User: A glutamate on a strand of ferrous iron transport protein A, from an Oscillospiraceae bacterium, sits between two arginines of my nanobody.

Target: MFLSELRDNQSGVISSLNFDADFARRLSDMGFCNGEKVQKTCTAAFGSPMLYSAKDSEVALRRCDASRIEVTL

Starting nanobody: QVQLVESGGGLVQAGDSLRLACAASGITFSDYTMGWFRQAPGKEREYIARIILNPANAYYADSVKGRYTISRDNAKNTAYLQMNSLKPEDTANYYCAARSIERRMARGNDFDYWGQGTQVTVSS

Modelled complex:
Amino acid sequence: MFLSELRDNQSGVISSLNFDADFARRLSDMGFCNGEKVQKTCTAAFGSPMLYSAKDSEVALRRCDASRIEVTL
Amino acid sequence: QVQLVESGGGLVQAGDSLRLACAASGITFSDYTMGWFRQAPGKEREYIARIILNPANAYYADSVKGRYTISRDNAKNTAYLQMNSLKPEDTANYYCAARSIERRMARGNDFDYWGQGTQVTVSS
């Protein structure tokens, strides 16, 4: 399933980052990499961006970007 | 003007508990991640905990796991740090910090606003 499909406070483990190498590397440097547990924290006003938290970081992603990250529950 | 003011520090004995508070002004508090850090003399500032919205979104450094609890009261624009089972190595100046939840990417001590600190001293 995709990261964009998590409900608030639901967690998943990243299995794939489907971006160009530069953006994938920046996410990986933030701790958003394969095998990392991430949690959906909230959606900002008006439904975007969506906020996701890892152990040491937060990333705000537009829905289209969150739909390019695969997770397992 | 944004201000974060810490309070609740003091001198306590090993094994005691202490609750720190951080009063925030000049921001829309509910839009900010609140964090706690500490700095002992001669050491770099250390991340302790952060809370994004509520207790389900609280994160802790391994060094304080199980002993510290971060919380927030949005009606009072205040974040709290409950510290239990204090040890002499917890002696430090404790800082409150805030960052907007709208930041695209943030980690570590990448926080926008910082308080002046409150001293916690734990004697053996």
């Amino acid at each position: 399933m995709f990261l964009s499909e998590l409900r608030d406070n639901q967690s998943g483990v990243i299995s794939s980052l489907n971006f160009d190498a530069d953006f994938a590397r920046r996410l990986s440097d933030m701790g958003f990499c394969n095998g990392e547990k991430v949690q959906k924290t909230c959606t900002a006003a008006f439904g975007s961006p969506m906020l996701y938290s890892a152990k040491d970081s937060e990333v705000a992603l537009r829905r289209c970007d969150a739909s390019r990250i695969e997770v397992t529950l | 003007q944004v201000q974060l003011v810490e309070s609740g520090g003091g001198l306590v004995q090993a094994g005691d508990s202490l609750r720190l508070a951080c009063a925030a002004s000049g921001i829309t508090f509910s839009d900010y991640t609140m964090g706690w850090f500490r700095q002992a003399p001669g050491k770099e500032r250390e991340y302790i905990a952060r809370i994004i919205l509520n207790p389900a979104n609280a994160y802790y450094a391994d060094s304080v796991k199980g002993r510290y609890t971060i919380s927030r009261d949005n009606a009072k624009n205040t974040a709290y740090l409950q510290m239990n089972s204090l040890k002499p190595e917890d002696t430090a100046n404790y800082y409150c910090a805030a960052r907007s939840i709208e930041r695209r990417m943030a980690r570590g001590n990448d926080f926008d606003y910082w308080g002046q600190g409150t001293q916690v001293t734990v004697s053996s």

How do they meet?

Expert: Every structure and binding effect here is computed, not measured. With each chain numbered sequentially, that glutamate is target E58, salt-bridged to binder R50 in CDR2 and R99 in CDR3. CDR3 also pairs its backbone with target D56, E58 and A60.

User: Binder Y59 hydrogen-bonds to target Q39 and rests against S53 and K55, while binder A106 pairs with the target's E58 backbone. Does Y59R/A106I make a better or worse binder?

Expert: A worse one, by prediction, with no reliable pose to show which mutation is responsible. The start remains the working design.

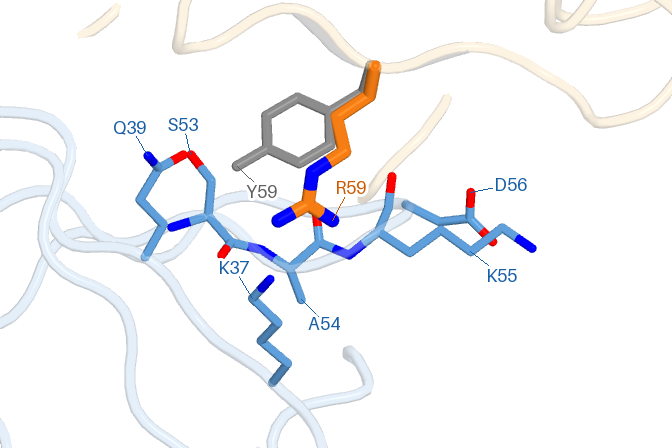
Y59R overlaid on the earlier pose near target Q39, S53 and K55, with the old side chain gray, the new one orange and target residues blue. Each close-up shows one of several predicted models, with close polar atoms joined by dashes; some don't hold up in repeat predictions, and the text doesn't count them.

User: Binder R99 bridges to target E58, and binder R104 pairs backbones with target A60. Briefly: R99N/R104L and binding?

Expert: Predicted binding is impaired. The pose is uncertain, but losing a positive partner for E58 may contribute.

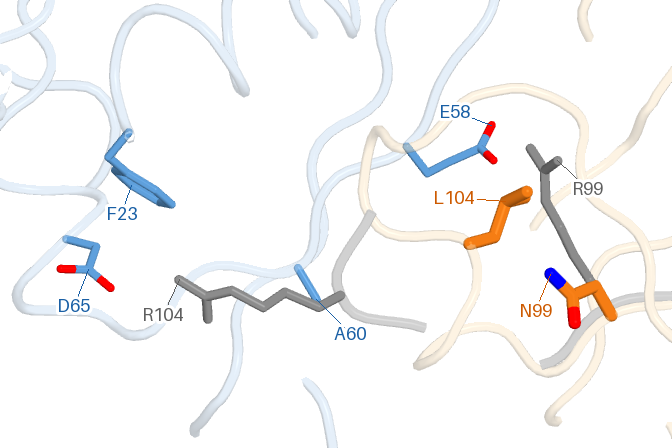
R99N/R104L overlaid on the earlier pose near target E58, A60 and D65.

User: In CDR2, L53 lies against target T41 and C42, while N57 touches target T41 and hydrogen-bonds to N9. Does L53S/N57T weaken or strengthen binding?

Expert: It is predicted to weaken it. No dependable pose emerges, though these side chains may be too short to reach the old partners.

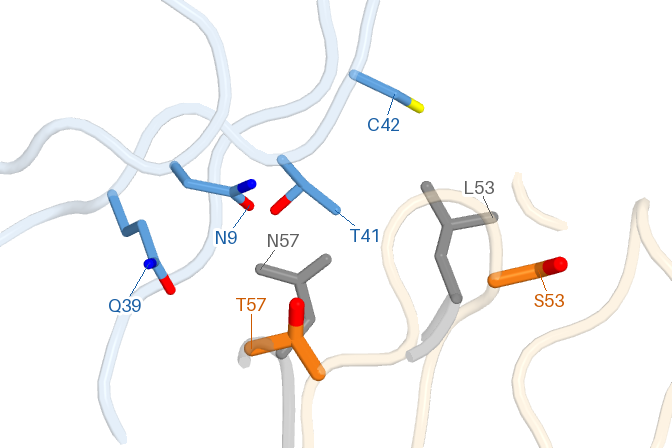
L53S/N57T overlaid on the earlier pose near target N9, T41 and C42.

User: M105 in CDR3 sits among target F23, L27, M30 and V59. How does predicted affinity change with M105F?

Expert: It rises, and this becomes the working design. F105 contacts target F23, R26, M30 and V59, and binder R104 no longer sits near the like charge of target R62. A rigid aromatic ring probably fills this largely hydrophobic patch better than flexible methionine.

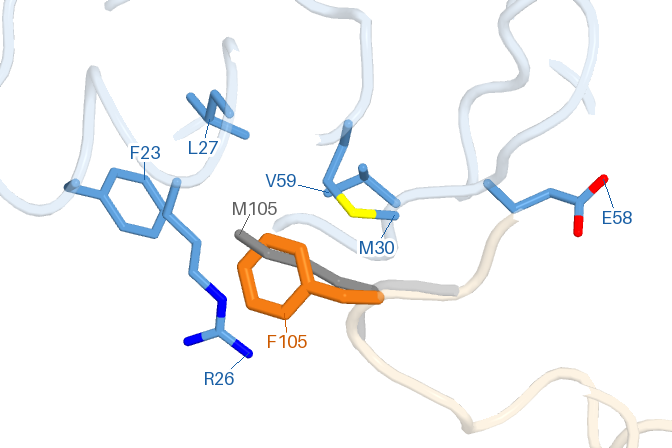
M105F among target F23, R26, L27, M30 and V59.

User: I101 in CDR3 only grazes target L51. Would I101W make a poorer binder?

Expert: Yes, a poorer one in the prediction. W101 reaches target C42, A44 and L51, while binder R107 loses contact with target S57. The contacts don't readily explain the decline.

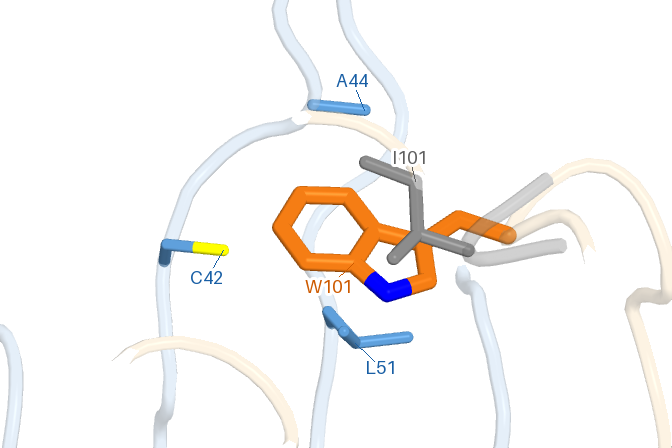
I101W beside target C42, A44 and L51.

User: Binder R104 pairs with target A60, and F105 occupies the patch around target F23. Is R104P/F105M better or worse?

Expert: Far worse, as modelled, and without a trustworthy pose. This step undoes the phenylalanine gain, and proline, lacking an amide hydrogen, may also disrupt backbone pairing.

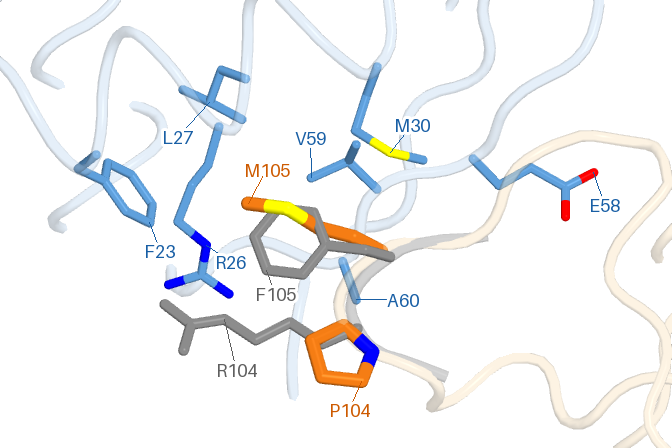
R104P/F105M near target F23, M30, V59 and A60.

User: Binder Y59 now hydrogen-bonds to target Q39 and T41 and touches S53; binder R104 still pairs with target A60. What does Y59L/R104T do to binding?

Expert: It impairs predicted binding. The placement is unresolved, so the cost can't be divided, although leucine cannot make tyrosine's side-chain hydrogen bonds.

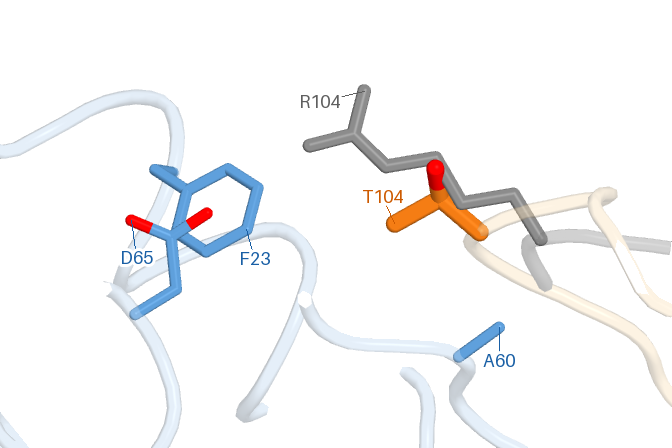
R104T near target F23, A60 and D65.

User: Binder I101 brushes target L51, and binder G108 pairs backbones with target D56. Does I101W/G108R weaken or strengthen binding?

Expert: It strengthens predicted binding, and both mutations enter the working design. W101 contacts target C42 and L51. R108 keeps the backbone bond and adds packing and a salt bridge with target D56, while binder T33 gains a hydrogen bond to target E58. Since I101W alone does worse, the arginine probably tips the balance, by itself or together with the tryptophan.

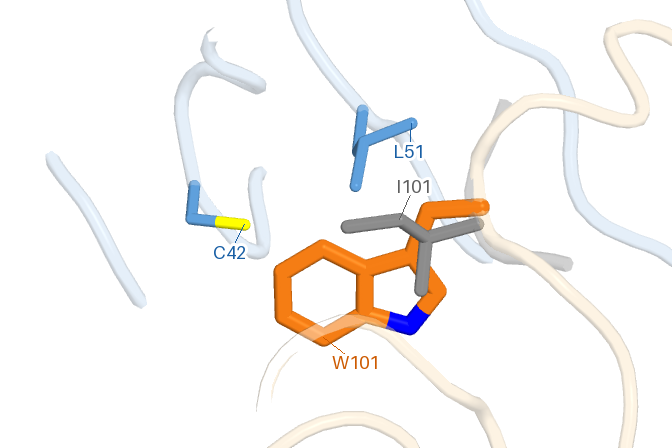
I101W beside target C42 and L51.

User: Binder Y59 hydrogen-bonds to target Q39 and lies along S53, A54 and K55. Describe the change in predicted affinity with Y59S.

Expert: It falls sharply. S59 makes no lasting contact, and binder R50 loses its hydrogen bonds to the target backbone at A54, K55 and S57, although binder W101 gains target A44. The ring seems both to cover the target and to support R50's position.

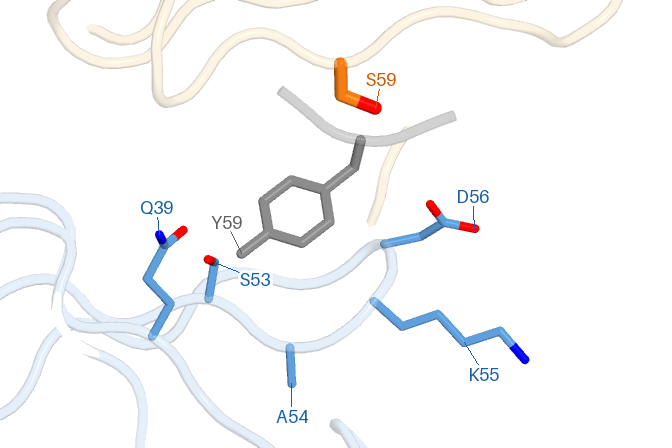
Y59S near target Q39, S53, A54 and K55.

User: Binder I52 rests on target T41 and E58, and binder A106 pairs with that glutamate's backbone. Suppose I52A/A106G were present: a poorer binder?

Expert: Yes, a much poorer one is predicted, with no settled pose. Less packing and a floppier CDR3 are both plausible causes.

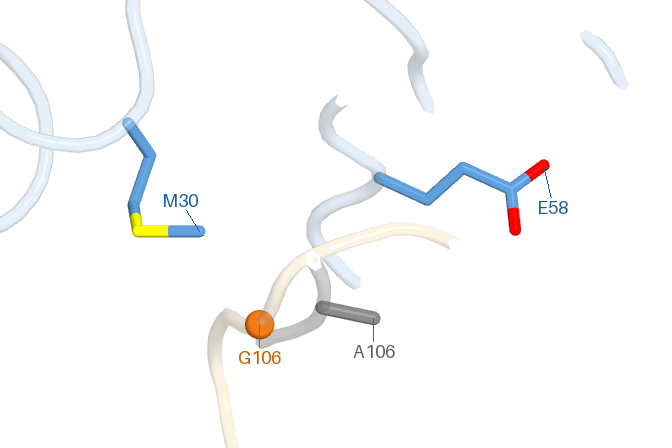
A106G near target M30 and E58.

User: Take that same alanine, backbone-bonded to target E58. Does A106Y make a better or worse binder?

Expert: A far worse one, by prediction. Its contacts can't be assigned reliably, but there is probably no room for a large ring where the backbones meet.

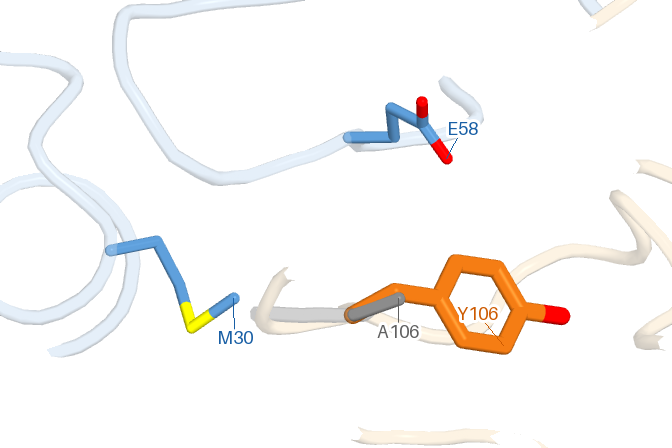
A106Y near target M30 and E58.

User: Beside A106 and its bond to target E58, binder R107 hydrogen-bonds to the target's D29 backbone and touches M30. Briefly: A106V/R107E and binding?

Expert: Predicted binding is severely impaired. V106 keeps the backbone bond and presses against target E58, which loses its hydrogen bond from binder T33. E107 retains target M30 but loses D29. A negative charge likely suits this acidic neighbourhood poorly, though valine may share the blame.

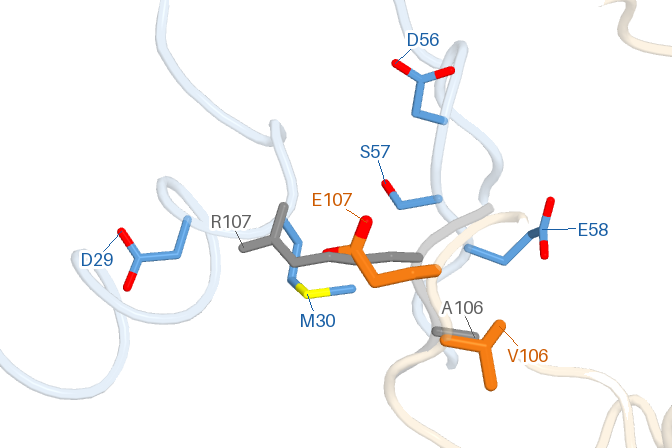
A106V/R107E near target D29, M30, D56 and E58.

User: T33 in CDR1 touches and hydrogen-bonds to target E58, while binder L53 now only skims target T41 and C42. Does T33V/L53V weaken or strengthen binding?

Expert: It strengthens modelled binding, and both join the working design. V33 has no steady contact, and V53 settles against target C42. Binder R50 gains packing against target D56 and E58, and binder N57 bonds to target Q39, while binder A56 and Y59 lose some contacts. CDR2 may seat better, but neither mutation can be credited alone.

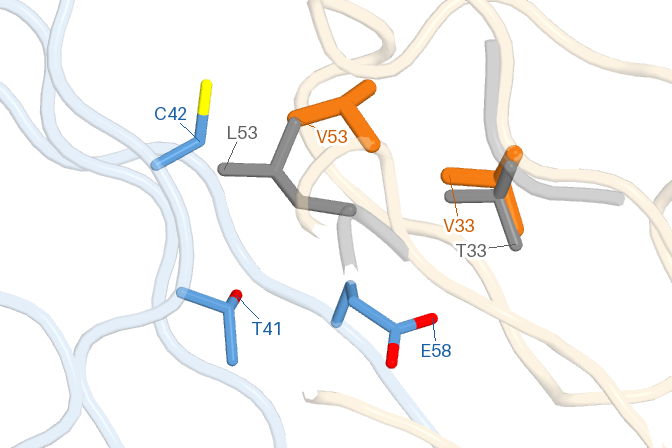
T33V/L53V near target T41, C42 and E58.

User: Binder F105 contacts target F23, R26, M30 and V59. What happens to predicted affinity with F105L?

Expert: It falls steeply. L105 keeps target M30 and V59 but misses F23 and R26, suggesting that the patch needs the ring's reach as well as its hydrophobicity.

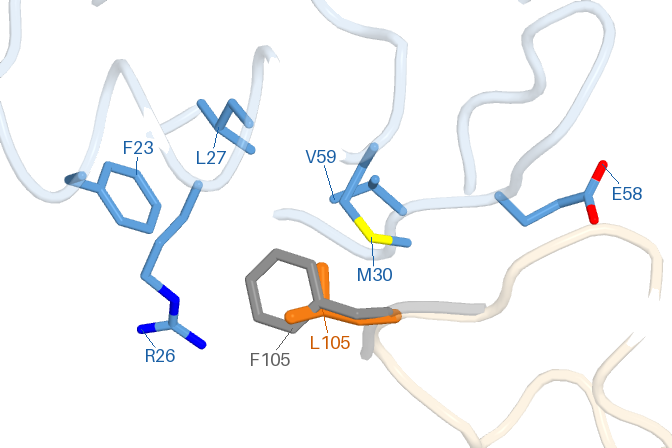
F105L among target F23, R26, M30 and V59.

User: Binder W101 now spreads across target C42, T43, A44, P49 and L51, with F105 in its usual patch. Would W101L/F105M make a poorer binder?

Expert: Yes, it is expected to be poorer. L101 scarcely reaches target L51, and M105 holds only target M30 and V59. Both smaller side chains probably bury less surface.

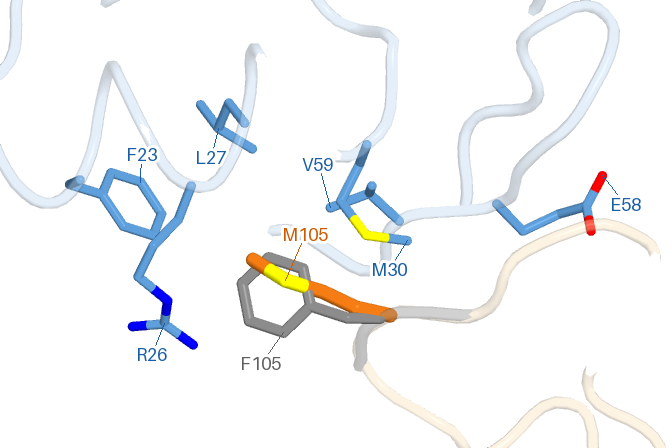
F105M among target F23, R26, M30 and V59.

User: Binder R99 bridges to target E58, and binder R104 now bridges to target D65 besides pairing with A60. Is R99Y/R104W better or worse?

Expert: Far worse in the prediction. No convincing pose results, but neutral aromatics cannot replace either salt bridge, which may explain the loss.

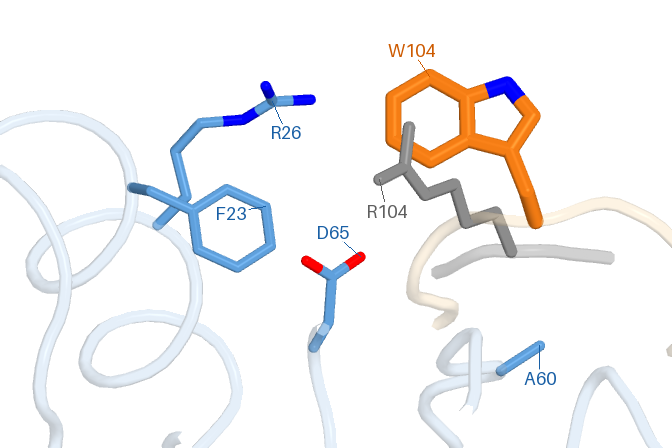
R104W near target F23, R26, A60 and D65.

User: Which design is best overall?

Expert: The one carrying T33V/L53V/I101W/M105F/G108R. It is predicted to bind far better than the start, with a confidently modelled interface.

Final nanobody: QVQLVESGGGLVQAGDSLRLACAASGITFSDYVMGWFRQAPGKEREYIARIIVNPANAYYADSVKGRYTISRDNAKNTAYLQMNSLKPEDTANYYCAARSWERRFARRNDFDYWGQGTQVTVSS

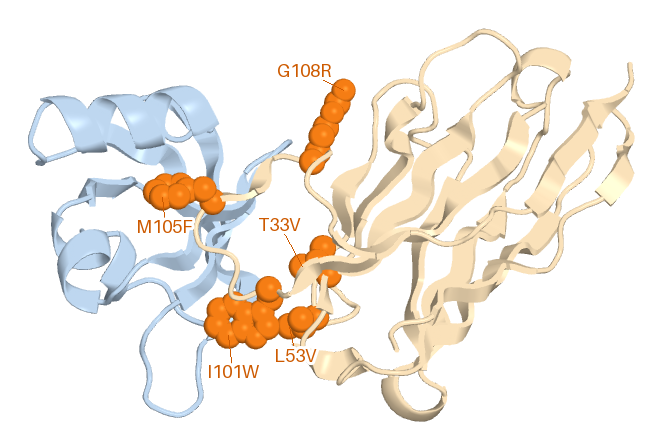
The final complex, target pale blue and binder pale orange, with side chains that differ from the start as orange spheres.

User: What does this target want from a binder?

Expert: The predictions favor a CDR3 whose backbone at 104, 106 and 108 pairs with target A60, E58 and D56, with arginines facing the acidic residues: binder R50 and R99 at target E58, R104 at target D65, and R108 at target D56.

They also favor phenylalanine at binder 105 for the patch around target F23 and M30, tyrosine at binder 59 beside target Q39 and S53, and a small alanine at binder 106. Tryptophan at binder 101 is favored only in designs that also carry R108, and the valines at 33 and 53 are supported only as a pair.

Single mutations argue against leucine at binder 105, serine at 59 and a bulky ring at 106. Combined mutations argue, less directly, against proline or glycine replacing R104 or A106, a negative charge at 107, trimming I52, and removing the salt-bridging arginines.